The target is a bacterial DUF2283 domain-containing protein: MIKFSYDQQTDIFDIKFSDEKIIESEFIEETGLVVDYDENNKIVGIEILSFSKKTAENPELKTLAS

The starting antibody Fv, with VH and VL each numbered sequentially: VH: EVQLVESGGGLVQPGGSLRLSCAASGFTFSDYVMHWVRQAPGKGLEWVASIDPDDGDTSYADSVKGRFTISADTSKNTAYLQMNSLRAEDTAVYYCARDLLSSDRSPYRVTFLYWGQGTLVTVSS VL: DIQMTQSPSSLSASVGDRVTITCRASQSVNSNFLAWYQQKPGKAPKLLIYSIEALLSGVPSRFSGSRSGTDFTLTISSLQPEDFATYYCQQSNKGRRATFGQGTKVELK

All structures and binding effects here are computed, and only experiments could confirm them.

## Variant 1: VH 105, VL 53

VH Arg105Lys and VL Glu53Phe replace residues resting against target Asp14 and Phe27, respectively. The pair is predicted to improve binding and becomes the baseline. The lysine forms a salt bridge with Asp14, the phenylalanine meets target Phe27 and Glu29, and VL Arg67 pairs with Glu29. Removing a negative charge near Glu29 plausibly helps, though neither change is tested alone.

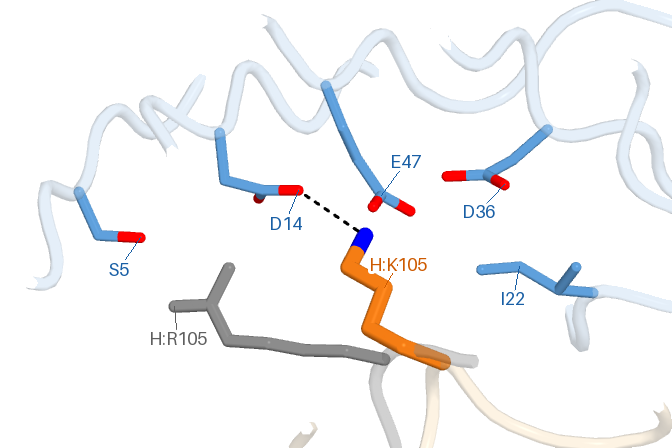
VH Arg105Lys near target Asp14 and Glu47, with the old side chain gray, the new one orange and target residues blue. Only one of the repeated predictions is pictured each time, with dashes for its possible hydrogen bonds; only those that persist from model to model count as bonds in the text.

## Variant 2: VH 101 and 107, VL 53

VH Leu101Asn, VH Pro107Val and VL Phe53Arg alter a leucine grazing target Ile12, a proline against Ile22 and the ring on Phe27 and Glu29. The modelled interaction gets weaker. Neither VH position keeps a steady contact, and the arginine hydrogen-bonds to the Glu29 backbone but leaves Phe27. The lost nonpolar contacts probably outweigh the gains.

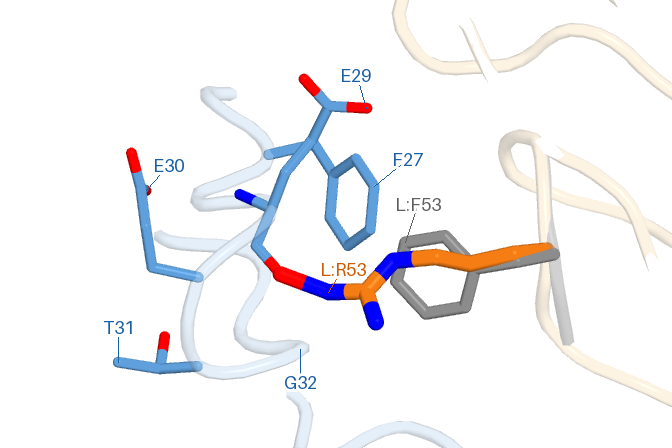
VL Phe53Arg beside target Phe27 and Glu29.

## Variant 3: VH 113, VL 33 and 51

VH Leu113Pro changes a contact with target Gln9, VL Phe33Ile one with Phe27 and Val34, and VL Ser51Asp another with Phe27. This variant underperforms in silico. The binder shifts, the proline loses Gln9, the isoleucine loses Val34, and VH Asp104 approaches the like-charged target Asp14. Reduced packing and repulsion may both contribute.

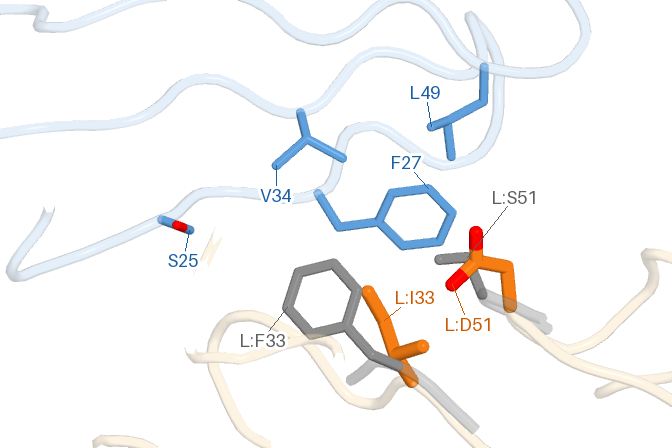
VL Phe33Ile and Ser51Asp with target Phe27, Val34 and Leu49.

## Variant 4: VL 50 and 57

VL Tyr50Trp replaces a tyrosine that hydrogen-bonds to the target's Thr10 backbone and lies against Ile12 and Leu49. VL Ser57Ala alters a residue bonded backbone to backbone with Gln9. The result is a poorer predicted binder that cannot be placed reliably. Alanine retains its backbone groups, so suspicion falls on tryptophan, which is bulkier than tyrosine and lacks its hydroxyl.

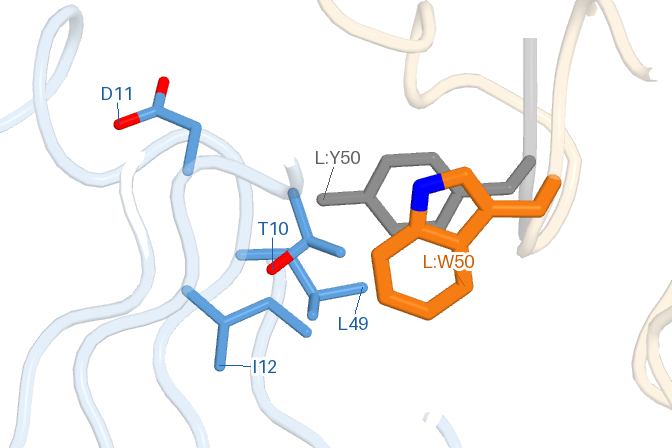
VL Tyr50Trp near target Thr10, Ile12 and Leu49.

## Variant 5: VL 50 and 53

VL Tyr50Pro changes the same tyrosine, while VL Phe53Trp enlarges the ring on target Phe27 and Glu29. The variant comes out far behind in the prediction, and its binding geometry is uncertain. Proline offers neither ring stacking nor a hydroxyl and could distort the framework, although the tryptophan may share the blame.

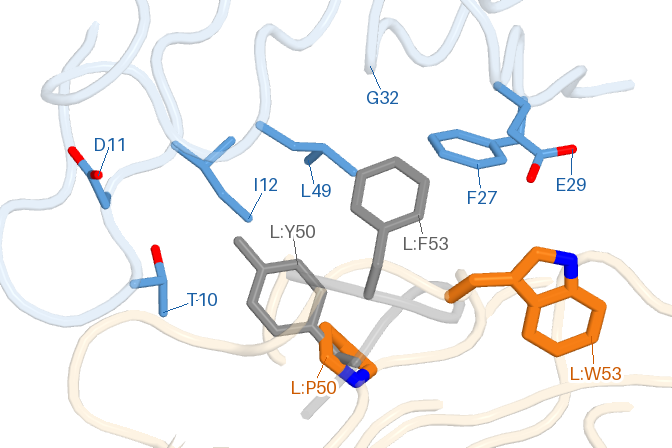
VL Tyr50Pro and Phe53Trp with target Thr10, Ile12, Phe27 and Glu29.

## Variant 6: VH 108 and 109, VL 33

VH Tyr108Phe, VH Arg109Tyr and VL Phe33Pro affect, in turn, light contacts with target Ile23 and Glu24, a salt bridge to Glu47, and packing against Phe27 and Val34. Together they are predicted to impair binding. Both new aromatic residues find contacts within target residues 22 to 25, but the arginine's salt bridge disappears and the proline only skims Phe27. Those losses probably dominate.

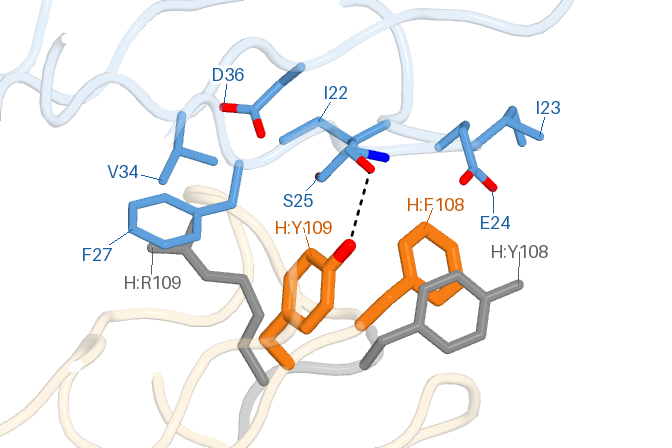
VH Tyr108Phe and Arg109Tyr along target Ile22 to Ser25.

## Variant 7: VH 105 and 114, VL 52

VH Lys105Ser, VH Tyr114Lys and VL Ile52Pro replace the salt-bridge partner of target Asp14, a tyrosine brushing Gln9, and an isoleucine against Phe27 and Glu29. The modelled interaction gets much weaker. No dependable arrangement emerges, so the explanation is conjecture: serine cannot pair charges with Asp14, and proline may bend CDR-L2.

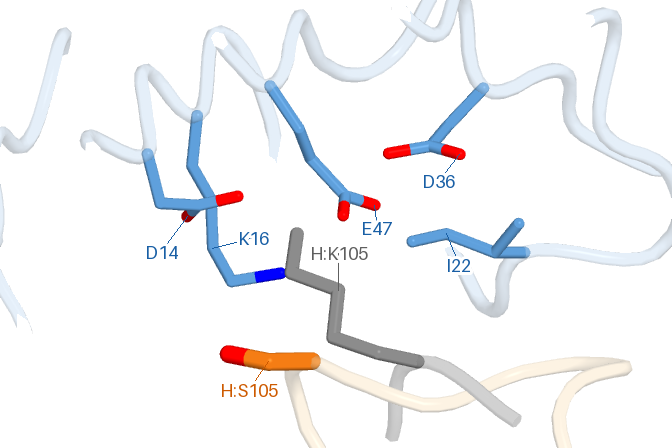
VH Lys105Ser near target Asp14, Asp36 and Glu47.

## Variant 8: VL 56 and 57

VL Leu56Val and Ser57Asn change neighbors touching target Thr10 and Gln9, respectively. Predicted binding is about the same, so variant 1 remains the baseline. The valine meets Gln9, and the asparagine keeps the backbone hydrogen bond, which presumably depends little on the side chain.

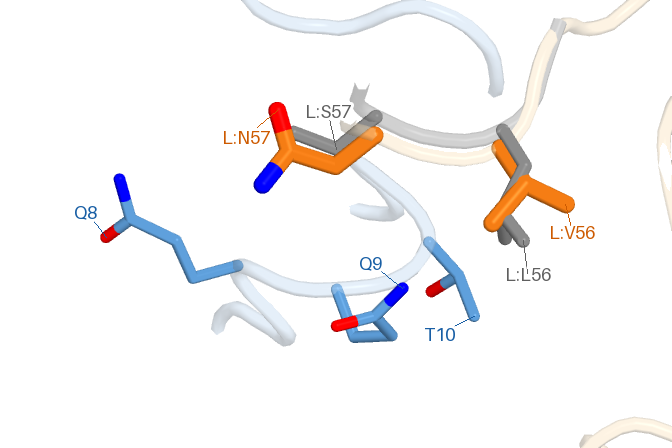
VL Leu56Val and Ser57Asn beside target Gln8, Gln9 and Thr10.

## Variant 9: VH 107 and 108

VH Pro107Leu replaces the proline against target Ile22, and VH Tyr108Arg the tyrosine grazing Ile23 and Glu24. The variant draws level in silico and is not kept. Both new side chains make only glancing contacts. The arginine forms no salt bridge with Glu24, which may be why its charge adds nothing evident.

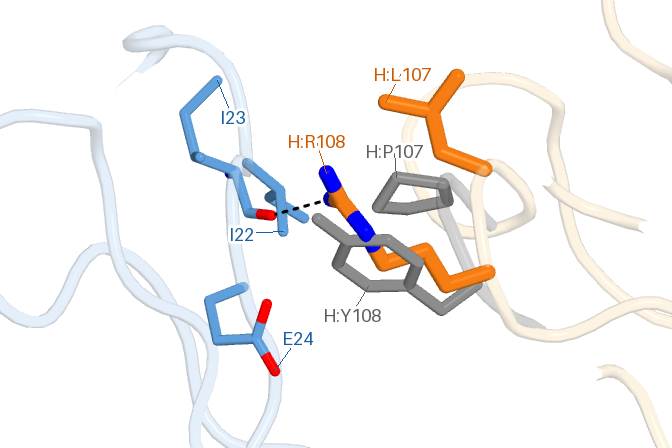
VH Pro107Leu and Tyr108Arg with target Ile22, Ile23 and Glu24.

## Variant 10: VH 108, VL 57

VH Tyr108Asn changes that same loosely engaged tyrosine, and VL Ser57His the serine bonded to target Gln9. This pair comes out ahead in the prediction and joins the baseline. The asparagine hydrogen-bonds to target Glu24 and the Ser25 backbone, while the histidine preserves the Gln9 contacts. VH Asp55 also gains a salt bridge with target Lys21. A short polar residue seems to suit this strand, though a contribution from histidine cannot be excluded.

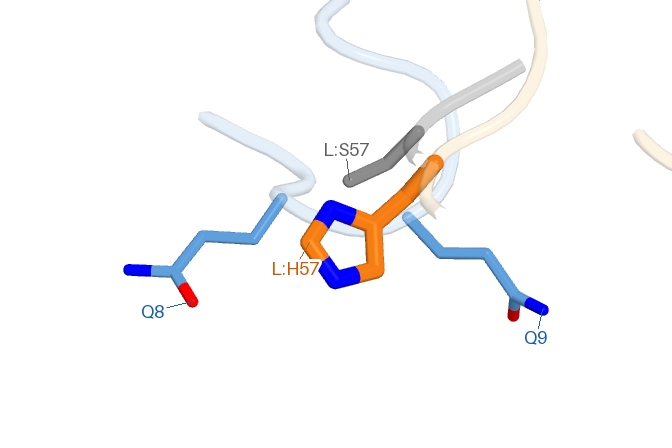
VL Ser57His beside target Gln8 and Gln9.

## Variant 11: VH 113, VL 31

VH Leu113Phe alters a contact with target Gln9, and VL Ser31Glu replaces a serine hydrogen-bonded to the Phe27 backbone. The variant is a poorer predicted binder. The phenylalanine still meets Gln9, but the glutamate loses the hydrogen bond and sits near target Glu24, where repulsion is a likely cost.

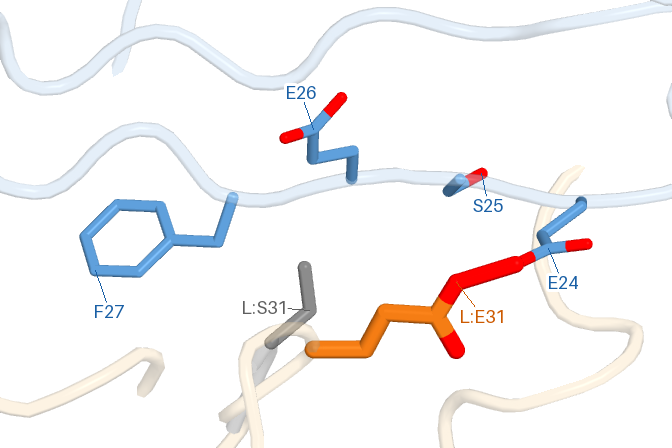
VL Ser31Glu near target Glu24 and Phe27.

## Variant 12: VL 31 and 33

VL Ser31Leu replaces the same serine, while VL Phe33Tyr adds a hydroxyl to the ring on target Phe27 and Val34. The combination underperforms heavily in silico. The leucine finds no stable partner, the tyrosine loses Val34, and VH Lys105 loses a salt bridge to target Glu47. Both replacements of VL Ser31 forfeit its hydrogen bond, suggesting that this bond matters.

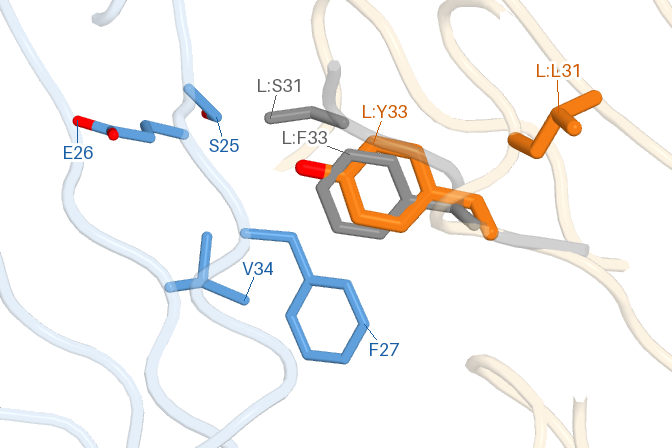
VL Ser31Leu and Phe33Tyr with target Phe27 and Val34.

## Variant 13: VH 106, VL 32 and 33

VH Ser106Gly removes a side chain at target Glu24 and Ser25, where the serine bonds to the Ser25 backbone. VL Asn32Gly changes a residue brushing Phe27, and VL Phe33Trp enlarges the ring on Phe27 and Val34. The modelled interaction gets stronger, and all three enter the baseline. The tryptophan spans Ser25, Phe27 and Val34, while the glycines hardly touch the target. Its broader surface may offset lost polar contacts, including the Lys21 salt bridge, but its effect is not isolated.

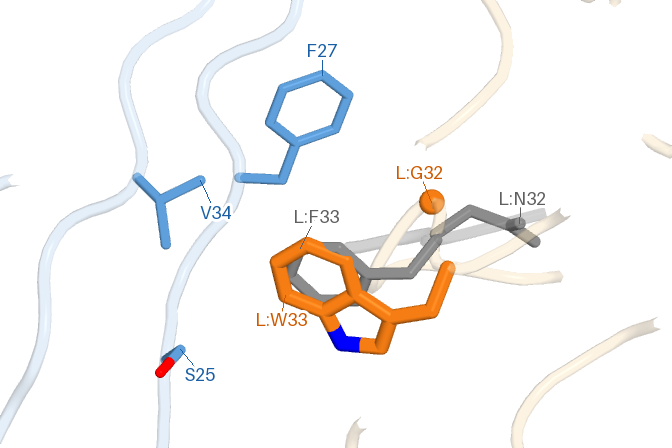
VL Asn32Gly and Phe33Trp with target Ser25, Phe27 and Val34.

## Variant 14: VH 100 and 106

VH Leu100His replaces a leucine against target Thr10, and VH Gly106Ser restores serine where glycine skims Ile22. The pair comes out behind in the prediction. The serine hydrogen-bonds to target Ser25, but the histidine has no lasting contact and VH Asn108 loses its bond to Glu24. Losing the leucine's packing is a plausible cause.

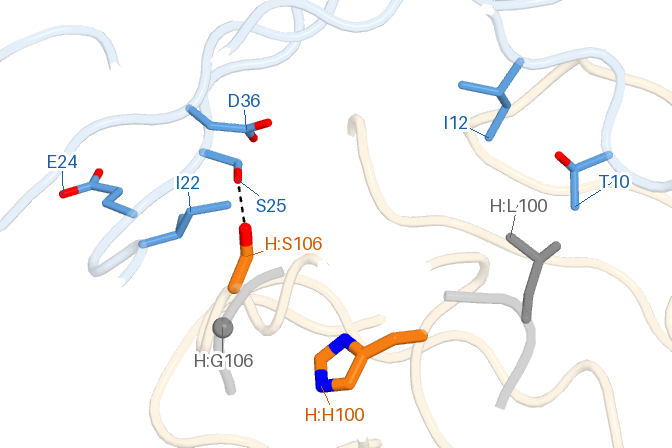
VH Leu100His and Gly106Ser with target Thr10, Ile22 and Ser25.

## Variant 15: VH 106, VL 29

VH Gly106Ser, near target Ile22, now accompanies VL Val29Ala, at a position without steady target contact. Predicted binding is essentially unchanged, and the baseline stays. The serine lightly touches target residues 22 to 25 and the alanine remains unengaged, which points toward histidine as the liability in variant 14.

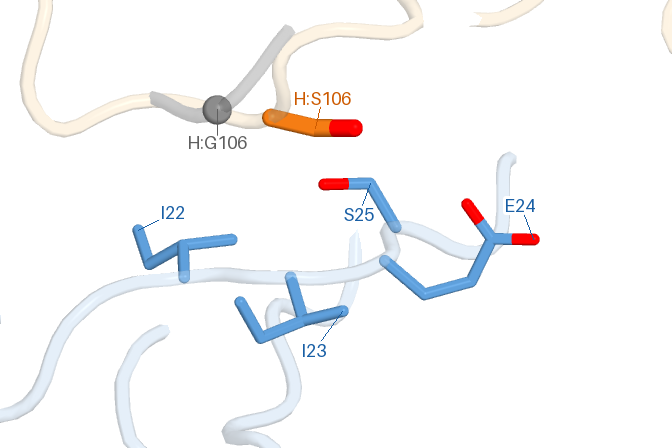
VH Gly106Ser along target Ile22 to Ser25.

## Variant 16: VH 103 and 106

VH Ser103Ala changes another residue lacking a steady contact, again with VH Gly106Ser near target Ile22. The variant matches the baseline in silico and is not adopted. The alanine gains no partner and the serine only grazes the target. Glycine at VH 106 thus appears dispensable, so the gain in variant 13 more likely comes from its VL changes.

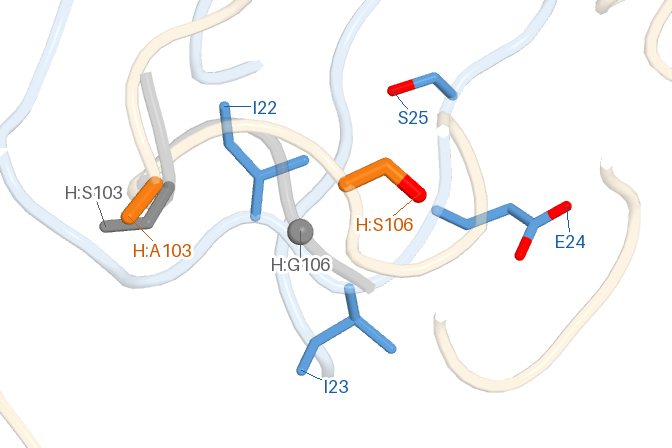
VH Ser103Ala and Gly106Ser near target Ile22 to Ser25.

## What the predictions favor

The best design is variant 13, a far better predicted binder than the start, with a moderately confident modelled interface. It carries VH Arg105Lys, Ser106Gly and Tyr108Asn, plus VL Asn32Gly, Phe33Trp, Glu53Phe and Ser57His.

Its sequence: VH: EVQLVESGGGLVQPGGSLRLSCAASGFTFSDYVMHWVRQAPGKGLEWVASIDPDDGDTSYADSVKGRFTISADTSKNTAYLQMNSLRAEDTAVYYCARDLLSSDKGPNRVTFLYWGQGTLVTVSS VL: DIQMTQSPSSLSASVGDRVTITCRASQSVNSGWLAWYQQKPGKAPKLLIYSIFALLHGVPSRFSGSRSGTDFTLTISSLQPEDFATYYCQQSNKGRRATFGQGTKVELK

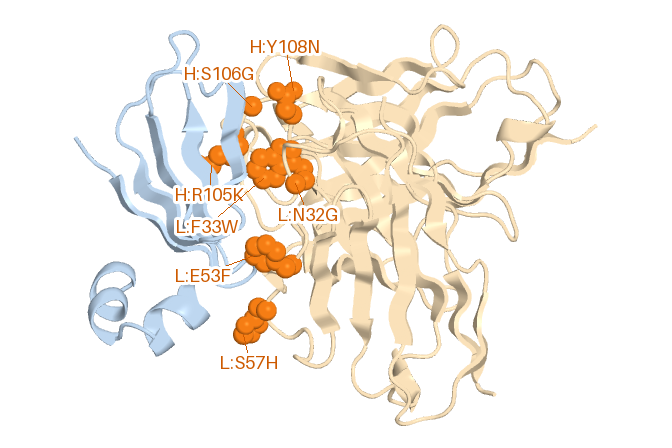
The final complex, with the target pale blue, the binder pale orange and side chains that differ from the start as orange spheres.

The predictions favor positive charges at VH 105 and 109, facing target Asp14, Asp36 and Glu47, and a short hydrogen-bonding residue at VH 108 for Glu24. Further salt bridges join VH Asp104 to target Lys16 and VL Arg67 to Glu29. Around target Phe27, they favor aromatic rings at VL 33 and 53, nonpolar VL Ile52 and small, polar VL Ser31. Near target Gln9 and Thr10, they favor keeping VL Tyr50, VH Leu100, VH Leu113 and the backbone bond from VL 57.

VH 106 and 107 and VL 56 and 57 tolerate some variety. Because every variant combines changes, the cautions are inferences: avoid acidic residues near target Glu24 or Glu29, prolines in place of VL contact residues, smaller side chains at VL 33, and removal of the positive charges at VH 105 and 109.